Client: The target is the Stage 0 sporulation protein A homolog from Heliobacterium.

Target sequence: MPKKVLIVDNSQFMRLLLKKMLIGTEYVVHEASSGSEAIYLWKSIQPDIATVDISMPEMDGFETIKAIKVLYPGAKIIVCSARNHESTVDDALRAGAVDYLVKPITKEKLLSMLKKIL

Starting binder: SDEEDEEFLALFRRKIDKSKHGDPEELREIRLYLRQFRKEDPDNEEAKELLAEVEEALEELEKKQ

Here is the predicted structure of the unmutated complex.
Amino acid sequence: MPKKVLIVDNSQFMRLLLKKMLIGTEYVVHEASSGSEAIYLWKSIQPDIATVDISMPEMDGFETIKAIKVLYPGAKIIVCSARNHESTVDDALRAGAVDYLVKPITKEKLLSMLKKIL
Amino acid sequence: SDEEDEEFLALFRRKIDKSKHGDPEELREIRLYLRQFRKEDPDNEEAKELLAEVEEALEELEKKQ
Repeated sequence: MPKKVLIVDNSQFMRLLLKKMLIGTEYVVHEASSGSEAIYLWKSIQPDIATVDISMPEMDGFETIKAIKVLYPGAKIIVCSARNHESTVDDALRAGAVDYLVKPITKEKLLSMLKKIL
Repeated sequence: SDEEDEEFLALFRRKIDKSKHGDPEELREIRLYLRQFRKEDPDNEEAKELLAEVEEALEELEKKQ
């Protein structure tokens, strides 16, 4: 079965960027534009991993991670953060993320992370 | 798809317009992403124009430092 990646970000730019990085790979991509949409979709999609962006000011990425981990304790979540938010690494891991990526995110970084975790 | 590419390039335009008089780190990030896009579609004239615009904006911001 192909691995399913859920991209959670309120930015259409970031969702398209990450989706395009995964075109032509073994991954099947799904998108959510909010934490509540991600939680809703998790039940039907059962993604193998999600990326959750905490860099955007309108999105509460930490609360999204916590909510998903409460409902799905085995959920694998990578946090994406801006380069000036490195102090949030420990907060992301405490919220239940398995790892994090600092922007800018390249195709190589994303694929290496997915291969490591999956 | 061509429709997703057009939408993506329009989003690049908006981000460049917001960033070109502000933080050069944002423009460097956009430049990296545009270079990735161009690797997969090297004949795209709009992407070539956007990249040139980002590079010009970076030169201007870096002169002011």

Consultant: The structures and binding effects, however plausible, are computed rather than measured.

Client: What does S19F do?

Consultant: Predicted binding is stronger, and this mutant becomes the current lead. Neither serine nor phenylalanine at this position in the binder's first helix keeps a steady contact with the target, so the contacts do not explain the gain.

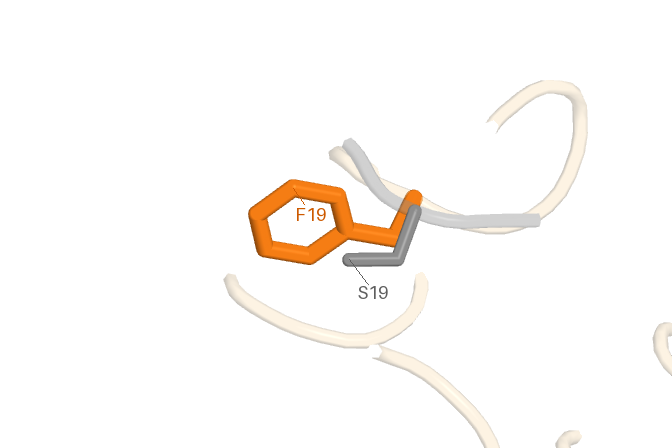
S19F, with the old side chain in gray and the new in orange; target residues, blue in other close-ups, are too distant to appear. The close-ups each come from a single predicted structure, whose polar contacts are dashed; the discussion ignores those that don't recur across predictions.

Client: What about L11H/F12A?

Consultant: It is predicted to bind far worse. In the first helix, His11 retains leucine's packing against target Gln12 and Phe13 and adds a hydrogen bond to that glutamine. However, Ala12 only grazes target Phe13, where the original ring rests, and binder Phe8 loses target Lys20. Reduced hydrophobic cover is a likely cause, though neither change can be blamed alone.

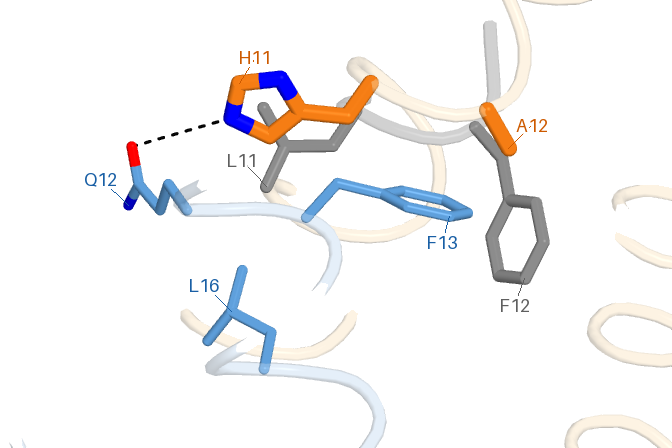
L11H/F12A beside target Gln12, Phe13 and Leu16.

Client: And Q36M, in the second helix?

Consultant: The predicted effect is strongly negative. Binder Gln36 hydrogen-bonds to the backbone of target Lys107, whereas methionine lies against target Met21 and Thr106. The salt bridge from binder Glu29 to target Arg83 also disappears. In this pose, nonpolar packing seems a poor substitute for the amide's hydrogen bond.

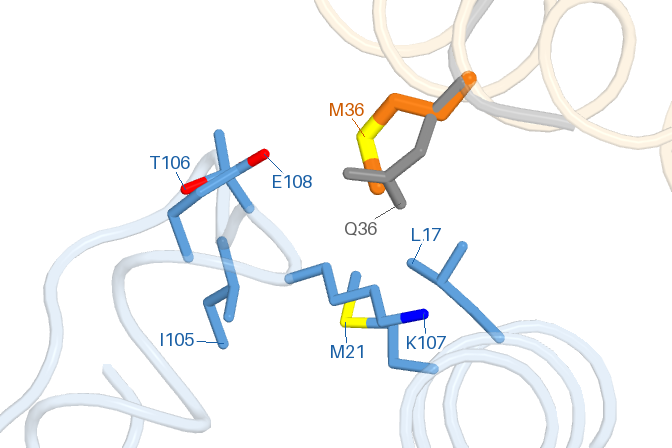
Q36M with target Met21, Thr106, Lys107 and their neighbors.

Client: How does E4D/F8K fare?

Consultant: Predicted binding is weaker. In the current lead, Glu4 forms a salt bridge with target Lys19, and Phe8 sits against target Phe13, Leu16, Leu17 and Lys20. Neither replacement holds a steady contact, plausibly because aspartate is shorter and lysine's charge suits a largely hydrophobic patch poorly. The binder shifts, gaining some first-helix contacts and losing others.

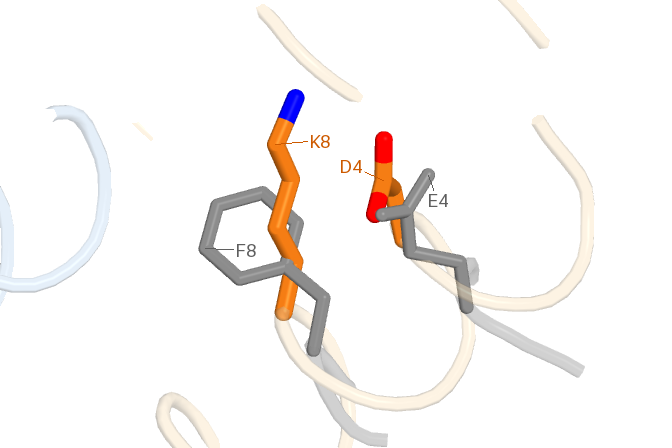
E4D/F8K, with the old binder laid onto the new pose and no target residue near enough to draw.

Client: What happens with F8R/Y33V?

Consultant: This mutant is predicted to bind much worse, and it has no reliable placement on the target. Both original rings contact target Phe13 and Leu17. Binder Tyr33, in the second helix, also meets target Pro104 and hydrogen-bonds to the backbone of target Ile105. A charged arginine and a small valine probably cannot fill those roles.

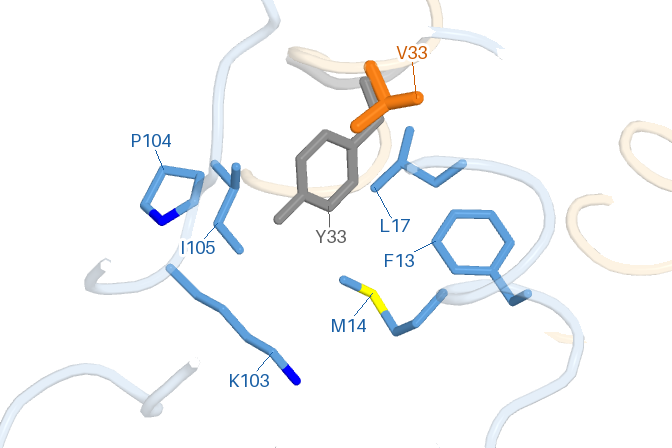
Y33V laid onto the earlier design's pose, near target Phe13, Leu17, Pro104 and Ile105.

Client: And Y33W?

Consultant: It is predicted to destabilize the complex greatly, leaving no trustworthy pose. An aromatic ring alone is apparently insufficient. Tryptophan may be too bulky for tyrosine's site, or unable to reproduce its hydrogen bond to target Ile105.

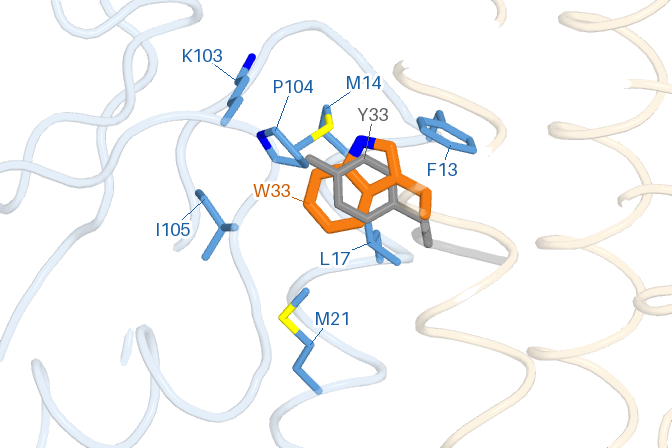
Y33W among target residues including Phe13, Met14, Leu17, Pro104 and Ile105.

Client: What does F8Y/F37E do?

Consultant: The predicted effect is negative. Binder Tyr8 keeps target Leu16, Leu17 and Lys20 but loses Phe13. In the second helix, Glu37 replaces ring packing against target Lys20 with a salt bridge, while binder Glu29 loses its bridge to target Arg83. The new charge pair may not repay these losses, though the two changes cannot be separated.

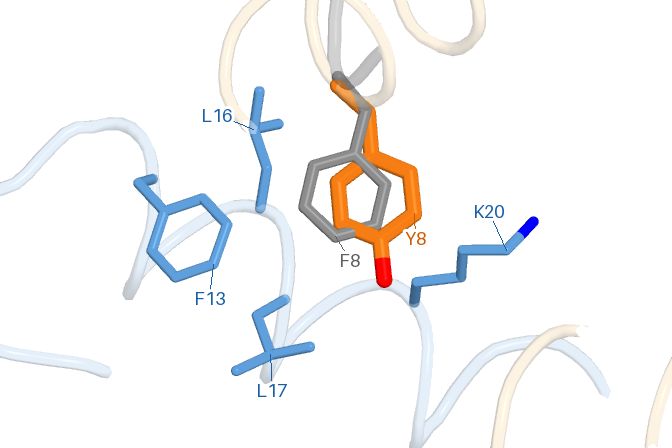
F8Y beside target Phe13, Leu16, Leu17 and Lys20.

Client: How about L32I?

Consultant: It is predicted to bind better, and joins S19F in the current lead. Both side chains rest against target Pro104, and neighboring binder Tyr33 gains packing with target Ile105. Isoleucine branches closer to the backbone, which may let the second helix fit more snugly against this target loop.

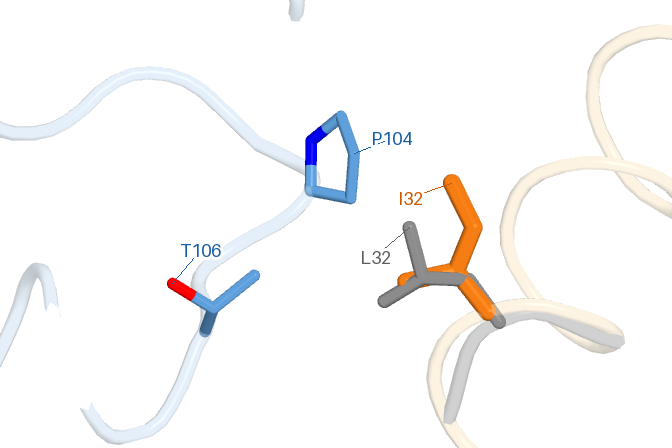
L32I next to target Pro104 and Thr106.

Client: What happens with Q36H?

Consultant: Predicted binding is much weaker. Histidine loses glutamine's hydrogen bond to the target Lys107 backbone and only brushes target Thr106. The binder moves, separating its Glu25 from target Arg83 and its Glu29 from target Pro104. As with methionine, the result suggests that the current lead relies on that hydrogen bond.

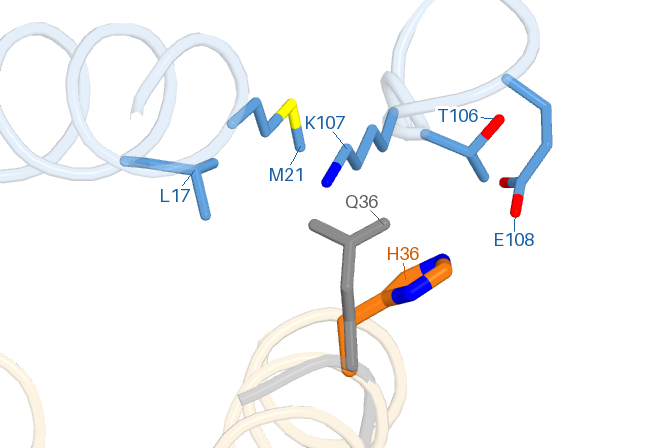
Q36H with target Met21, Thr106, Lys107 and nearby residues.

Client: And K15M/E29L?

Consultant: The pair is predicted to stabilize the complex, and both changes enter the current lead. In the first helix, Met15 keeps lysine's contact with target Phe13 and adds Leu16. In the second, Leu29 lies against target Phe13 and Met14, whereas glutamate meets Pro104. Replacing charges with nonpolar chains plausibly suits this hydrophobic surface, though neither change earns the credit alone.

The pose also shifts. Binder Glu4 switches its salt bridge from target Lys19 to Lys107, binder Glu7 moves from target Gln12 to Lys20, and binder Phe8 gains target Met21. Binder Asp5 loses its bridge to target Lys20.

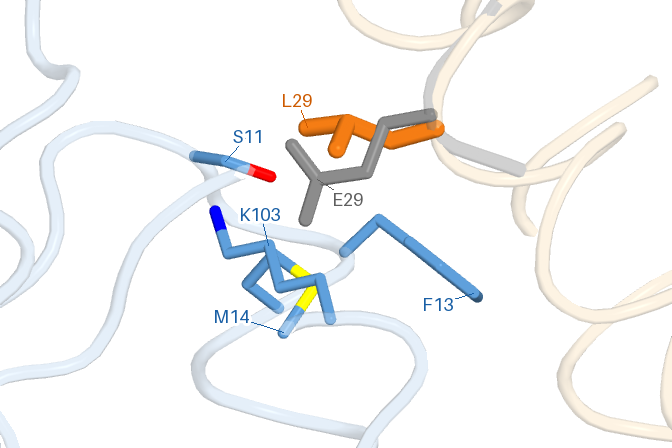
E29L near target Ser11, Phe13, Met14 and Lys103, with the old binder laid onto the new pose.

Client: How does I30F/Q36Y fare?

Consultant: It is predicted to bind far worse, with no dependable pose. In the current lead's second helix, Ile30 contacts target Phe13, and Gln36 now rests against target Pro104. Large rings may crowd these sites, but either change could be responsible.

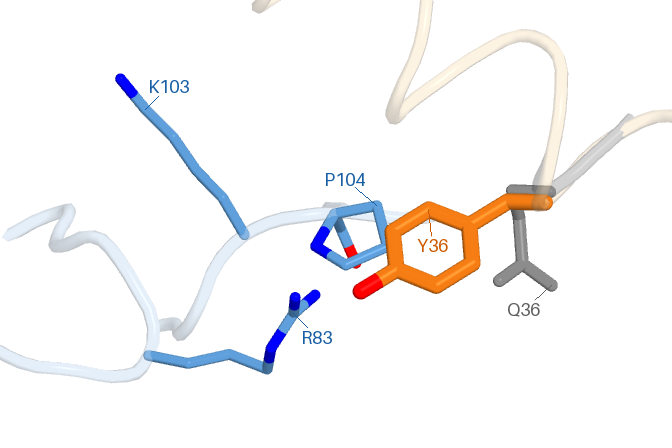
Q36Y laid onto the earlier design's pose, with target Arg83, Lys103 and Pro104.

Client: What about I30V/Y33F?

Consultant: The predicted effect is strongly negative, and the binder's placement is again uncertain. Valine trims a carbon from a side chain touching target Phe13. Phenylalanine lacks the hydroxyl through which binder Tyr33 bonds to the target Ile105 backbone. Losing that bond would fit all the position 33 mutants, but the smaller residue at 30 may matter too.

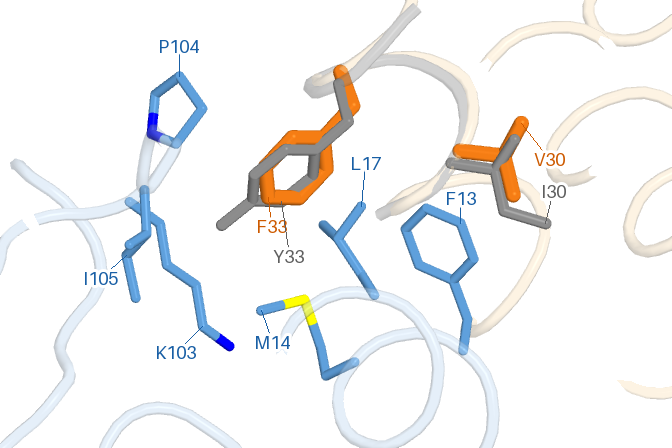
I30V/Y33F with target residues including Phe13, Met14, Pro104 and Ile105.

Client: What does Q36H do on the current lead?

Consultant: Predicted binding is about the same, so glutamine stays. Histidine keeps the contact with target Pro104 and adds Thr106, while binder Tyr33 gains target Lys103. In the shifted pose, binder Gln36 has no hydrogen bond to the target backbone to lose, which probably explains why the same change is now tolerated.

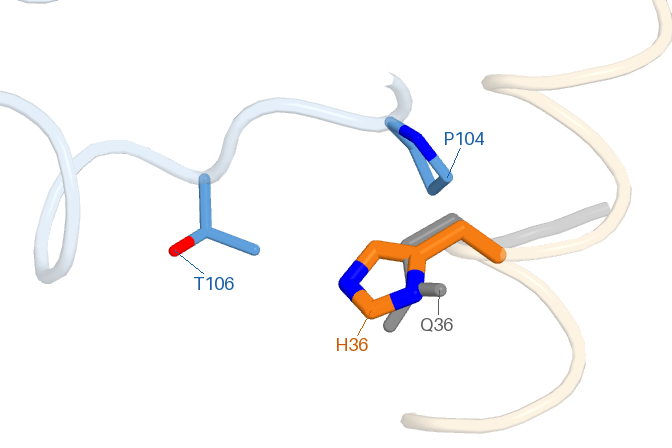
Q36H beside target Pro104 and Thr106.

Client: And L29V?

Consultant: This mutant is predicted to bind worse. Valine still touches target Phe13 and Met14, and binder Leu11 even gains a contact with that phenylalanine, so the contacts offer no clear explanation. Leucine may fill the space better, and it generally favors a helix more than valine does.

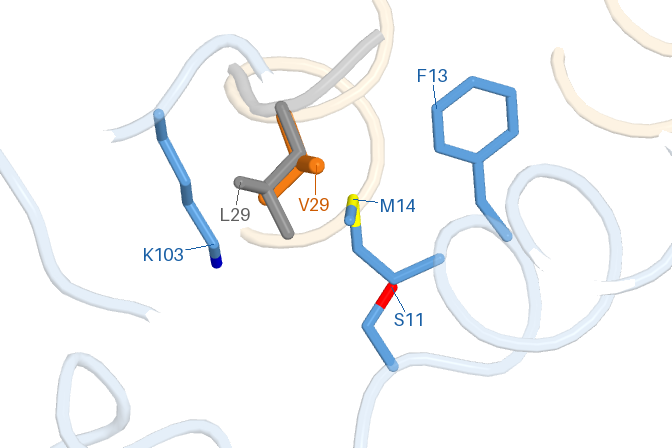
L29V with target Ser11, Phe13, Met14 and Lys103.

Client: How about E46Y?

Consultant: The predicted effect is neutral, and the change is not kept. The position lies in the binder's third helix, where neither glutamate nor tyrosine steadily engages the target.

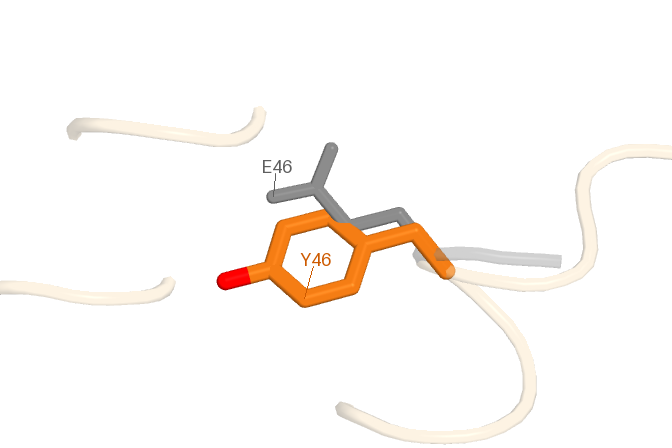
E46Y, with no target residue close enough to show.

Client: What happens with E26D?

Consultant: It is predicted to destabilize the complex severely. Binder Glu26, in the second helix, nestles against target Ser11 and hydrogen-bonds both to it and to the backbone of target Gln12. Aspartate scarcely reaches the serine and makes neither bond. Since the charge is unchanged, length appears to be decisive.

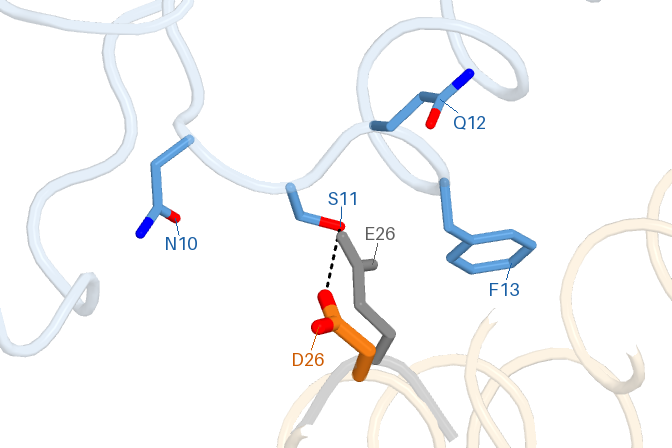
E26D beside target Asn10, Ser11, Gln12 and Phe13.

Client: And D5A?

Consultant: Predicted binding is essentially unchanged, and the current lead stands. Binder Asp5, in the first helix, no longer pairs with target Lys20, and alanine makes no lasting contact either, so there seems little to lose or gain.

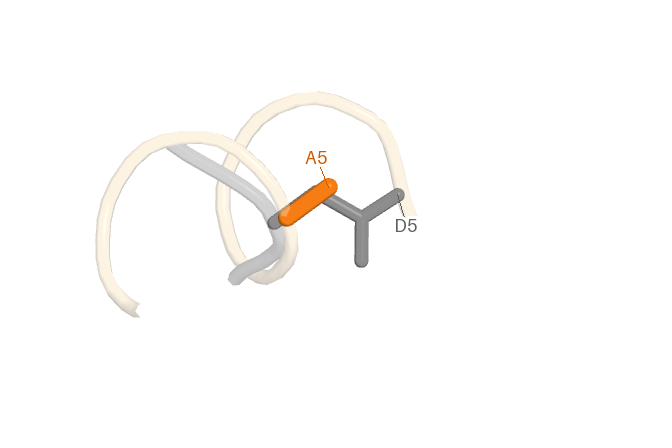
D5A, with no target residue within drawing range.

Client: Which design comes out best overall?

Consultant: The one carrying K15M/S19F/E29L/L32I. It is predicted to bind far better than the starting binder, and its interface is modelled with confidence.

Its sequence is: SDEEDEEFLALFRRMIDKFKHGDPEELRLIRIYLRQFRKEDPDNEEAKELLAEVEEALEELEKKQ

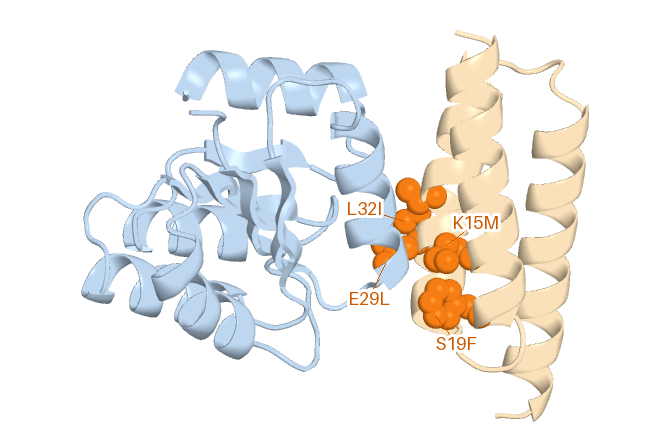
The whole final complex, with the target in pale blue, the binder in pale orange and the side chains changed by K15M/S19F/E29L/L32I as orange spheres.

Client: So what does this target want from a binder?

Consultant: The predictions favor hydrophobic cover over target Phe13, Met14, Leu16, Leu17 and Met21. The binder's first helix supplies it through aromatic Phe8 and Phe12 and aliphatic Leu11 and Met15, and its second through Leu29, Ile30 and Tyr33. Leucine is preferred to valine at binder position 29, and isoleucine to leucine at 32, against target Pro104. Binder Phe19 is also favored, without an evident contact to explain it.

Polar groups appear to need exact placement. Binder Tyr33 combines ring packing with a hydrogen bond to the target Ile105 backbone, and binder Glu26 has the length to reach target Ser11 and Gln12. At the edges, binder Glu4 and Glu7 pair with target Lys107 and Lys20, respectively, and binder Lys18 hydrogen-bonds to target Gln12.

On the binder, the predictions argue against replacing Tyr33 or shortening Glu26. From paired changes only, they also discourage a charge at 8, alanine at 12 and resizing Ile30. They tolerate alanine at 5 and tyrosine at 46 in the final pose. At 36, they favor glutamine wherever it bonds to the target backbone, and accept histidine once the pose no longer uses that bond.